# Mutating a minibinder against a Flavobacteriaceae glutaredoxin

Target, a glutaredoxin from Flavobacteriaceae: MRTLLLGIVMLITCGAGAQTNIVRIEAKEIPNRLAFYALNESEKDLDVKLTIKGSNFRQSRAKPRFVRVPASSKVHMKTVVVLRGKKPVYTYDLVVNDSLSNRALRKESTPIKIKPKKNIIVYIPENCSGCDSLSVELANGRYLFTEHNLIERPEIKEQLGRSFANRVNLDSLQTPIVNLGGRLFTKITNYEELLAELQKD

Starting minibinder, 83 residues: QFDFDEDDLSDEQREILEKYGKKFRKLDGESDLDPRDGLIAFVLEYGGDDDEKEFKKAIKEKDEEKLDKVLDKLKEKYKKENQ

A model of the two together, with the target as the first chain:
């Protein structure tokens, strides 16, 4: 296996509705090739059309096609063949449609984690009885999150105690503590409750 | 001027391209690439103009024997250049 070097060229797309930055393009270096991936960092399925232009590489001259990129997923869009001994120089154009077409190509996709509207931080007290289940569901879910074990991070435990004005006994607490966008919750005990609170404006 | 448009292919022709793309991807070891695109890139990298035409013709005609022949030729070029 050759070492992966990712070269990312971020372009401001001219898509309708100013939907920039919800689809990101990653370029992966493979021997004599660049593989381009679309990452849909939104919660909607999208149709994505990638056009590559430039020099020092070859590509098929077929018209670029819209490809279905499912919500919170990564899809390989195309590969270009780098001319031997040359450094590829390229730009790309990206068209993103949320009005899905039955004609969009279907390709294999892999899930990615996306940033939630409110940052998710979960604190695990020593005697938590439901924390493992919540951690598993967060790990299998679509959102990025941070988890702190309070036994392993006593400096965080102390800071957290001060946030409660020491009115919560963290040594005896049996539920997770969830921080959503800077607000602390001691009564969120499962993933469904976390998601319901996350979706609140 | 290699112009390989999947829109011009029937469902049966696309299935052959997919079958060979998956077969090639297993040999190449790059498991996360689209198999059709990966195969087309291989033909672009190692094929001359005649090879590219024969590849397209083999897919269009659903001629797997011709397709095997073209790809075996290109695999030999690959081996020679990567010794």
């Amino acid at each position: 296996m050759r070492t992966l070097l990712l070269g990312i060229v971020m372009l401001i797309t001219c898509g309708a509705g100013a939907q920039t930055n919800i689809v990101r393009i990653e370029a992966k270096e493979i021997p004599n090739r660049l593989a381009f991936y679309a990452l849909n960092e939104s919660e909607k399925d999208l149709d994505v059309k990638l056009t590559i232009k430039g020099s020092n590489f070859r590509q098929s001259r077929a018209k670029p096609r819209f490809v279905r990129v499912p919500a919170s997923s990564k899809v390989h869009m195309k590969t270009v063949v780098v001319l031997r001994g040359k450094k590829p120089v390229y730009t790309y154009d990206l068209v993103v449609n949320d009005s899905l077409s039955n004609r969009a190509l279907r390709k294999e996709s892999t899930p990615i984690k996306i940033k939630p509207k409110k940052n998710i931080i979960v604190y695990i007290p020593e005697n938590c009885s439901g924390c493992d289940s919540l951690s598993v569901e967060l790990a299998n879910g679509r959102y990025l999150f941070t988890e702190h074990n309070l036994i392993e991070r006593p400096e965080i435990k102390e800071q957290l105690g001060r946030s409660f004005a020491n009115r919560v006994n963290l040594d005896s607490l049996q539920t997770p503590i969830v921080n959503l966008g800077g607000r602390l919750f001691t009564k969120i005990t499962n993933y469904e409750e976390l998601l319901a609170e996350l979706q609140k404006d | 001027q290699f112009d390989f448009d999947e829109d011009d292919l029937s469902d049966e022709q696309r299935e052959i391209l997919e079958k060979y793309g998956k077969k090639f991807r297993k040999l190449d070891g790059e498991s996360d690439l689209d198999p059709r695109d990966g195969l087309i890139a291989f033909v672009l990298e190692y094929g001359g103009d005649d090879d590219e035409k024969e590849f397209k013709k083999a897919i269009k005609e659903k001629d797997e024997e011709k397709l095997d022949k073209v790809l075996d030729k290109l695999k030999e070029k690959y081996k020679k250049e990567n010794q």

The target site spans strands and loops, with basic residues such as R33, R58, R65, R84 and R106 alongside Y37, H76, T79 and V81. All structures and binding effects here are predicted rather than measured. Each step mutates the running best, initially the starting design.

## D32S/E52L/E81Q

Binder loop residue D32 hydrogen-bonds to and rests against target Y37, while helical E52 and E81 form salt bridges with target R58 and R84. Would D32S/E52L/E81Q tighten or loosen the predicted grip?

Loosen it greatly. No reliable pose emerges. Removing three acids from a basic site is probably costly, though their effects cannot be separated.

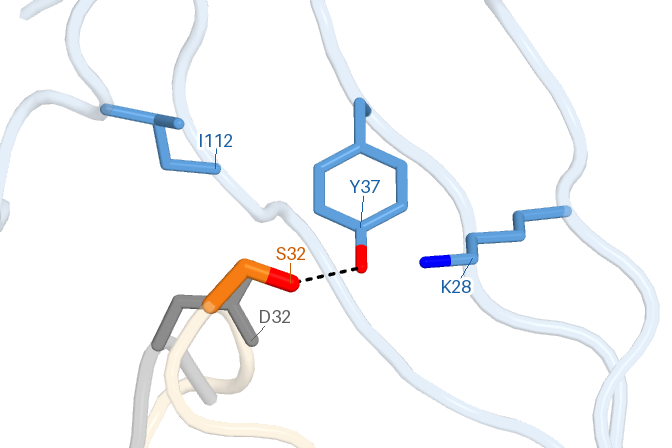
D32S near target K28, Y37 and I112, with the old side chain gray, the new one orange and target residues blue. These views use one predicted model apiece and draw its polar contacts as dashes; the text follows the consensus of the predictions, so the two can differ.

## L44D

Binder L44, in helix 2, lies against target R58, Q59 and V81 and makes a backbone hydrogen bond to R58. Is L44D a predicted improvement over the running best?

No, it is a large step backward. The complex has no dependable pose, suggesting that a short, charged side chain cannot replace this nonpolar packing, even beside an arginine.

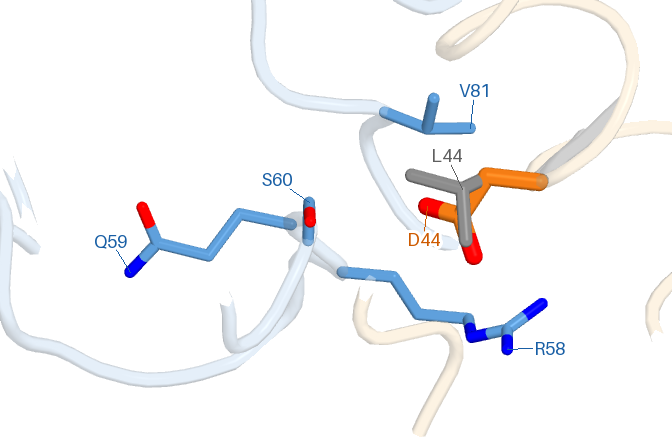
L44D laid onto the earlier pose, with target R58, Q59, S60 and V81.

## F2T/D28E/R36Y

Binder F2 pairs backbones with target R61. Binder D28 grazes target R33, and binder R36 grazes target R106 and K107. Is F2T/D28E/R36Y expected to hold on as well as before?

No, less well. E28 gains a salt bridge with target R33 and Y36 stays marginal, but T2 has no lasting contact and binder D5 leaves target A62. A loosened N-terminal loop may outweigh the new bridge.

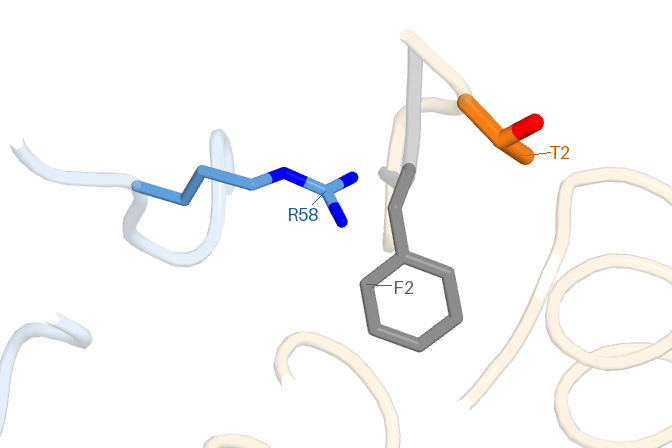
F2T near target R58.

## D34E/E52D/K60E

Binder loop residue D34 makes a backbone hydrogen bond to target H76. In binder helix 3, E52 pairs with target R58 and K60 has no regular partner. Does D34E/E52D/K60E make a worse binder in the model?

Yes, far worse, with no trustworthy pose. Positions 34 and 52 keep their charge, so side-chain length may matter, although K60E could also contribute.

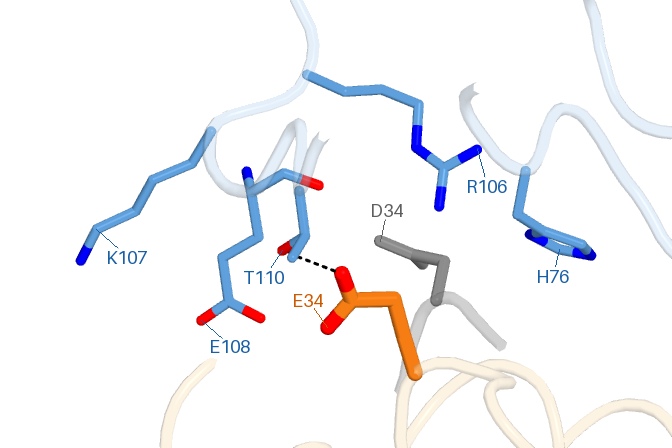
D34E near target H76, R106, K107 and E108.

## D5N/E45D

Binder loop residue D5 rests on target A62. Binder E45, in helix 2, touches target N32, R33 and V81. Would swapping in D5N/E45D improve predicted binding?

No, it is a lateral change, and the starting design stays. N5 only brushes target A62. D45 keeps target R33 and V81, trading the N32 hydrogen bond for a salt bridge with R84. Gains and losses plausibly cancel.

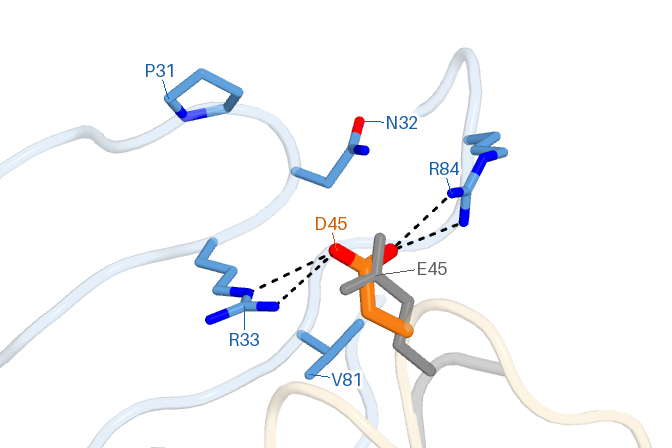
E45D near target N32, R33, V81 and R84.

## L33A/G38E

Binder loop residue L33 sits against target I30 and H76, while G38, in binder helix 2, scarcely reaches target R33. After L33A/G38E, is the binder predicted to attach better?

Yes, and this becomes the running best. A33 retains target H76, and E38 forms a salt bridge with target R33 and a hydrogen bond to T79. Binder D37 leaves target K78 and T79 and, like binder E6, pairs with target R106. The added charge pairing probably helps, but neither mutation is tested alone.

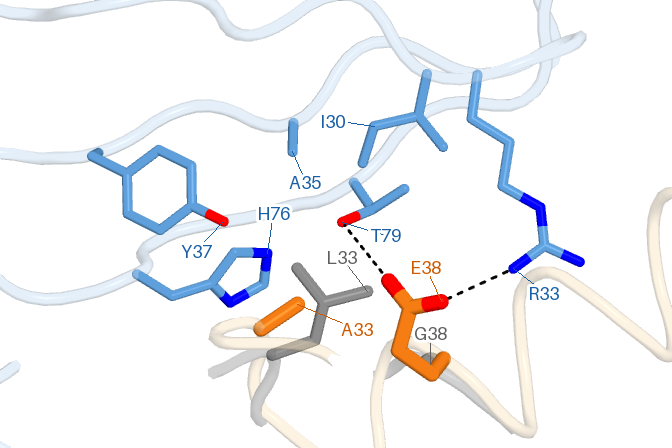
L33A/G38E near target I30, R33, H76 and T79.

## E52V

Binder E52 reaches from helix 3 to form a salt bridge with target R58. Would E52V tighten or loosen the modelled grip?

Loosen it sharply. V52 finds no stable partner and the binder adopts a different pose. This single mutation suggests that the bridge helps fix the binder's orientation.

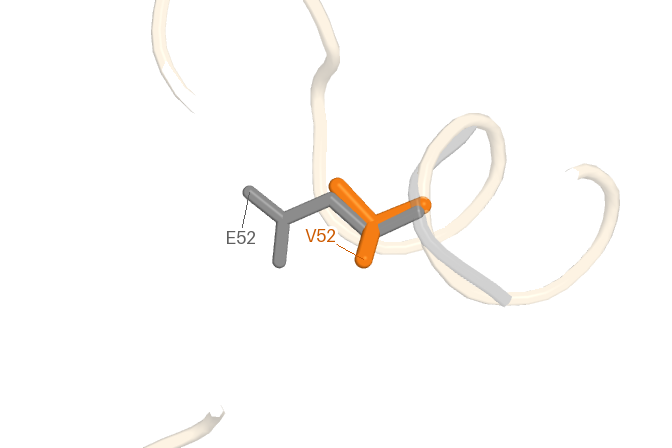
E52V, with the old binder laid onto the new pose.

## F2E/D37S/E38S

Binder F2 now just skims target R61. Binder D37 contacts target H76 and R106, and binder E38 contacts target R33 and T79. Is F2E/D37S/E38S an improvement in computed binding?

No, it is a step backward. E2 has no persistent contact, and the serines only graze target H76 and R33. They likely lack the charge and reach to replace two salt bridges.

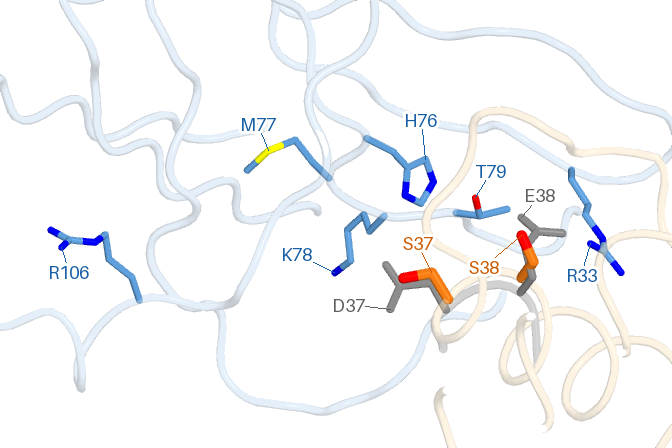
D37S/E38S near target R33, H76, T79 and R106.

## A33V/D37R

Binder A33 and D37 both lie against target H76, and D37 also pairs with target R106. Is A33V/D37R predicted to hold on as well as before?

No, far less well, and its placement is uncertain. Arginine may be repelled by target R106, or branched valine may crowd H76.

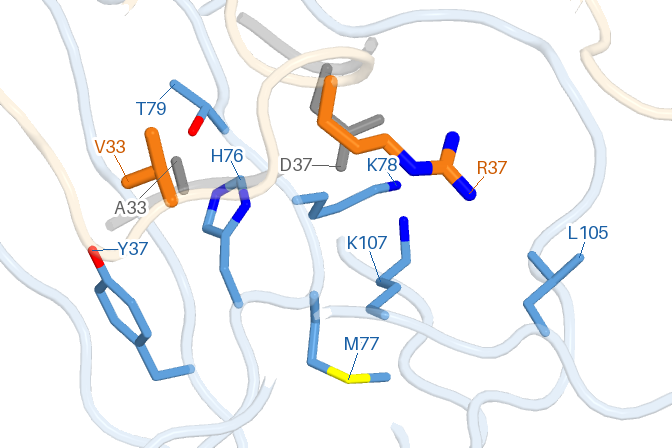
A33V/D37R near target Y37, H76, K78 and K107.

## E45R

Binder E45 now forms salt bridges with target R33 and R84 and touches N32 and V81. Is the binder predicted to be worse after E45R?

No, better, and E45R is carried forward. Both bridges go, but R45 keeps target N32 and V81, hydrogen-bonds to the V82 backbone, and lies along R84, adding a backbone hydrogen bond there. Packing and hydrogen bonding apparently outweigh the nearby like charge.

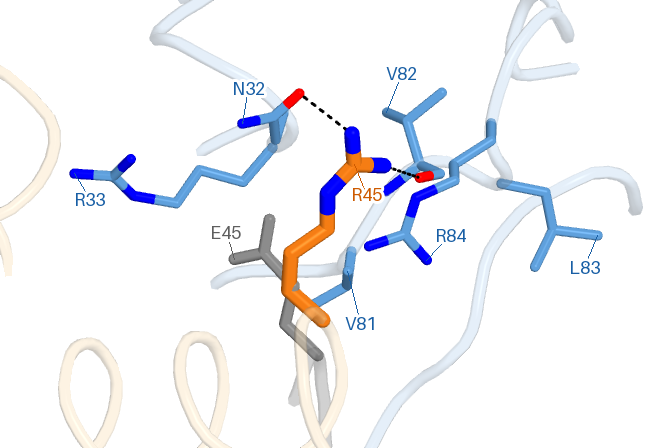
E45R near target N32, V81, V82 and R84.

## E6Q/L44M/E76D

Binder loop residue E6 pairs with target R106, and binder L44 nestles against target R58, Q59 and V81. E76, in binder helix 4, has no regular target contact. Would adopting E6Q/L44M/E76D improve predicted binding?

Yes, and it becomes the running best. M44 keeps the packing and regains the backbone hydrogen bond to target R58. Q6 only brushes target R106, while binder D8 gains a salt bridge with target R65. Flexible, nonpolar methionine may fit better, but the credit belongs to the combination.

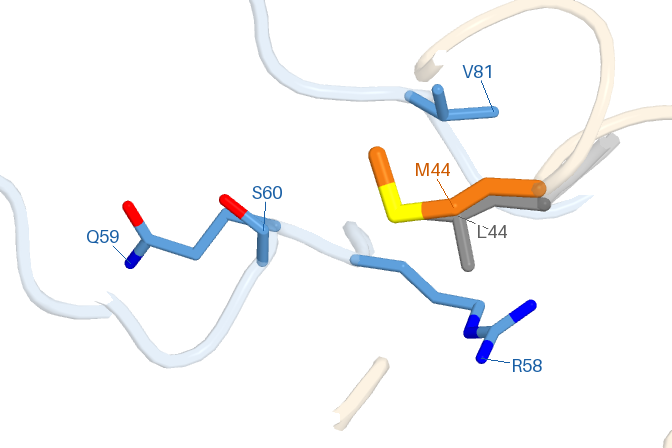
L44M near target R58, Q59, S60 and V81.

## D8N/R36L/R45D

Binder D8 pairs with target R65, binder R36 skims target K107 and E108, and binder R45 engages target N32, V81, V82 and R84. Is attachment expected to be better after D8N/R36L/R45D?

No, it is poorer. D45 forms salt bridges with target R33 and R84 but loses N32 and V82. N8 and L36 make no lasting contacts, and binder D5 lets go of target A62, K63 and R65. New charge pairs seem unable to repay these losses.

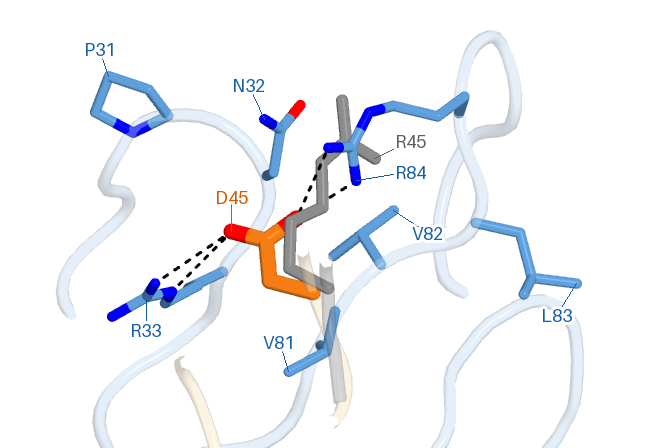
R45D near target N32, R33, V82 and R84.

## Y46P

Binder Y46, in helix 2, makes only glancing contact with target N32 and R84. Would Y46P tighten or loosen the computed grip?

Loosen it greatly. P46 has no stable contact, and neighboring R45 loses its hydrogen bonds to target V82 and R84 and its packing against R84. Proline lacks a backbone NH and probably distorts the helix that positions R45.

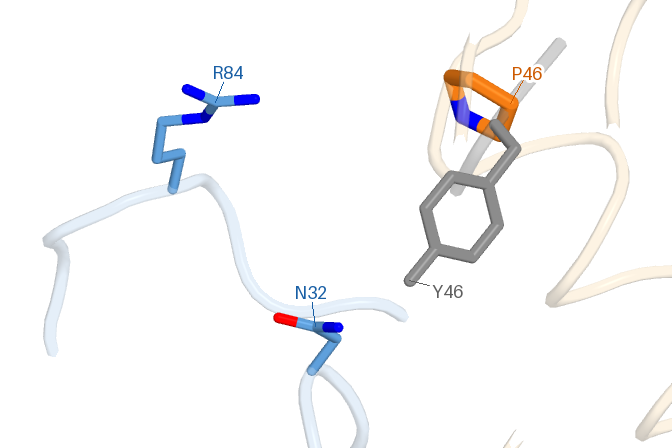
Y46P near target N32 and R84.

## Q6V/D7E/E38K

Binder Q6 grazes target R106. Binder D7 forms salt bridges with target R65 and R106, as binder E38 does with target R33. Is Q6V/D7E/E38K a predicted improvement?

No, it is a step backward. The pose shifts and these bridges vanish, with E7 merely resting on target R65. Lysine facing target R33 is a plausible cause, as is the longer acid at binder position 7.

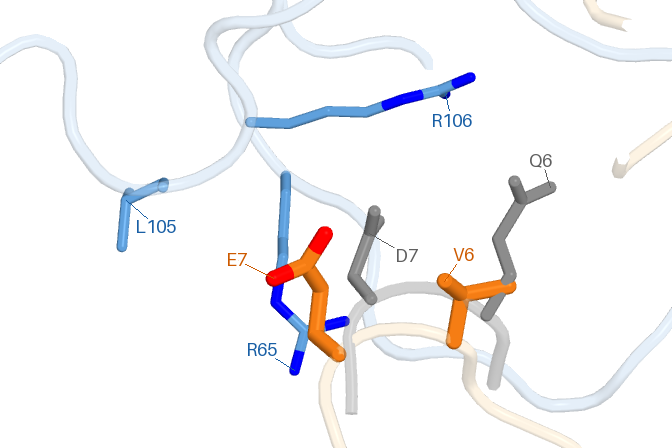
Q6V/D7E near target R65, L105 and R106.

## D3E/D5I

Binder D3 brushes target R61. Binder D5 rests on target A62, hydrogen-bonds to the K63 backbone and pairs with R65. Does D3E/D5I hold on as well in the model?

No, less well. E3 stays peripheral, I5 keeps only target A62, and binder D8 loses its bridge to target R65. Hydrogen bonds appear elsewhere, but seemingly cannot replace the polar contacts that isoleucine gives up.

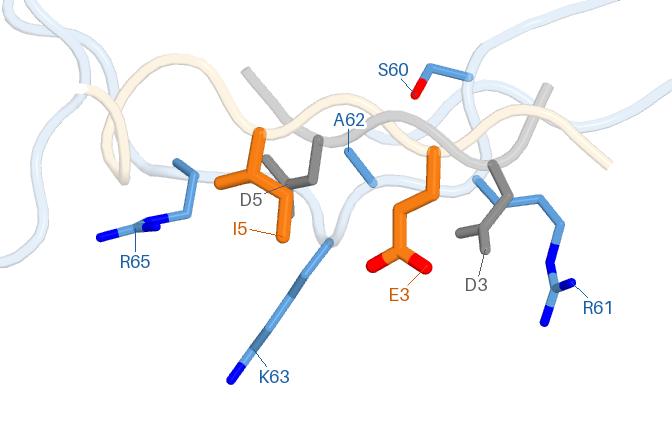
D3E/D5I near target R61, A62, K63 and R65.

## A33Q/R36A/E52Y

Binder A33 touches target H76, binder R36 skims target K107 and E108, and binder E52 pairs with target R58. Is predicted binding worse after A33Q/R36A/E52Y?

Yes, much worse. The pose shifts, and although Q33 adds contacts with target A35 and T79, A36 and Y52 have no firm partners. Losing the bridge to target R58 is a likely contributor, given E52V.

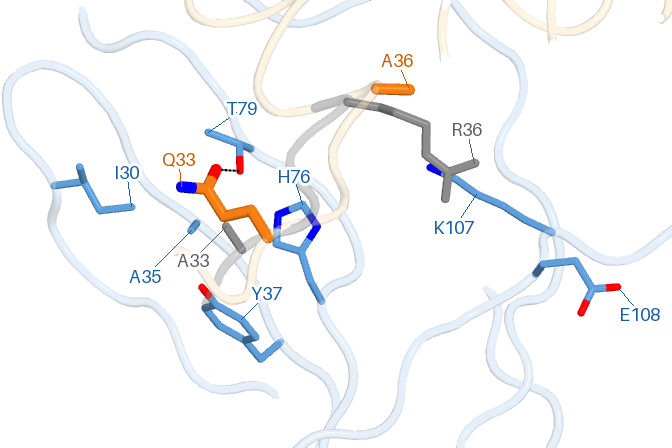
A33Q/R36A near target A35, H76, T79 and K107.

## E38N

Binder E38 forms a salt bridge from helix 2 to target R33. Would swapping the running best for E38N improve expected binding?

No, it is a setback. N38 still hydrogen-bonds to target R33, which suggests that a shorter, neutral side chain cannot match the charge pair.

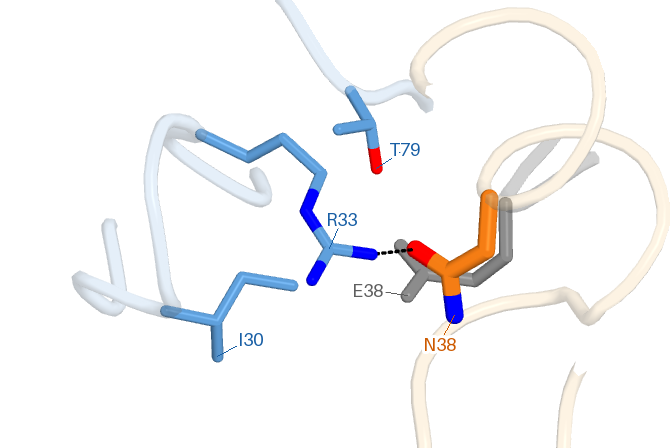
E38N near target I30, R33 and T79.

## What this target wants

The overall best design carries E6Q/L33A/G38E/L44M/E45R/E76D and is predicted to bind far better than the start, with a confidently modelled interface.

Final sequence: QFDFDQDDLSDEQREILEKYGKKFRKLDGESDADPRDELIAFVMRYGGDDDEKEFKKAIKEKDEEKLDKVLDKLKDKYKKENQ

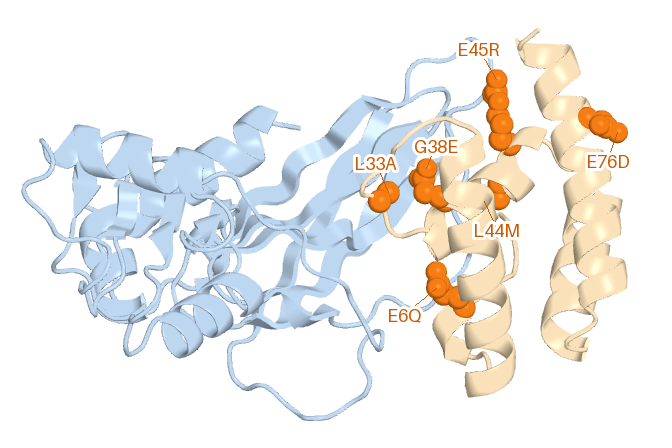
The final complex, with the target pale blue, the binder pale orange and side chains that differ from the start as orange spheres.

The predictions favor binder acids placed to meet target arginines. The clearest cases are E52 with target R58 and E38 with target R33. Combined mutations give less direct support to aspartates at binder positions 5, 7 and 8 near target R65, at 32 by target Y37, and at 34 and 37 by target H76.

They also favor a nonpolar leucine or methionine at binder position 44 and, more tentatively, a small residue at 33. At 45, arginine's packing and hydrogen bonds appear to serve better than an acid, despite the basic surroundings.

The changes they disfavor are losing glutamate at binder position 52 or 38, putting aspartate at 44, and introducing proline at 46, where even a marginal contact residue seems to support its neighbor's hold.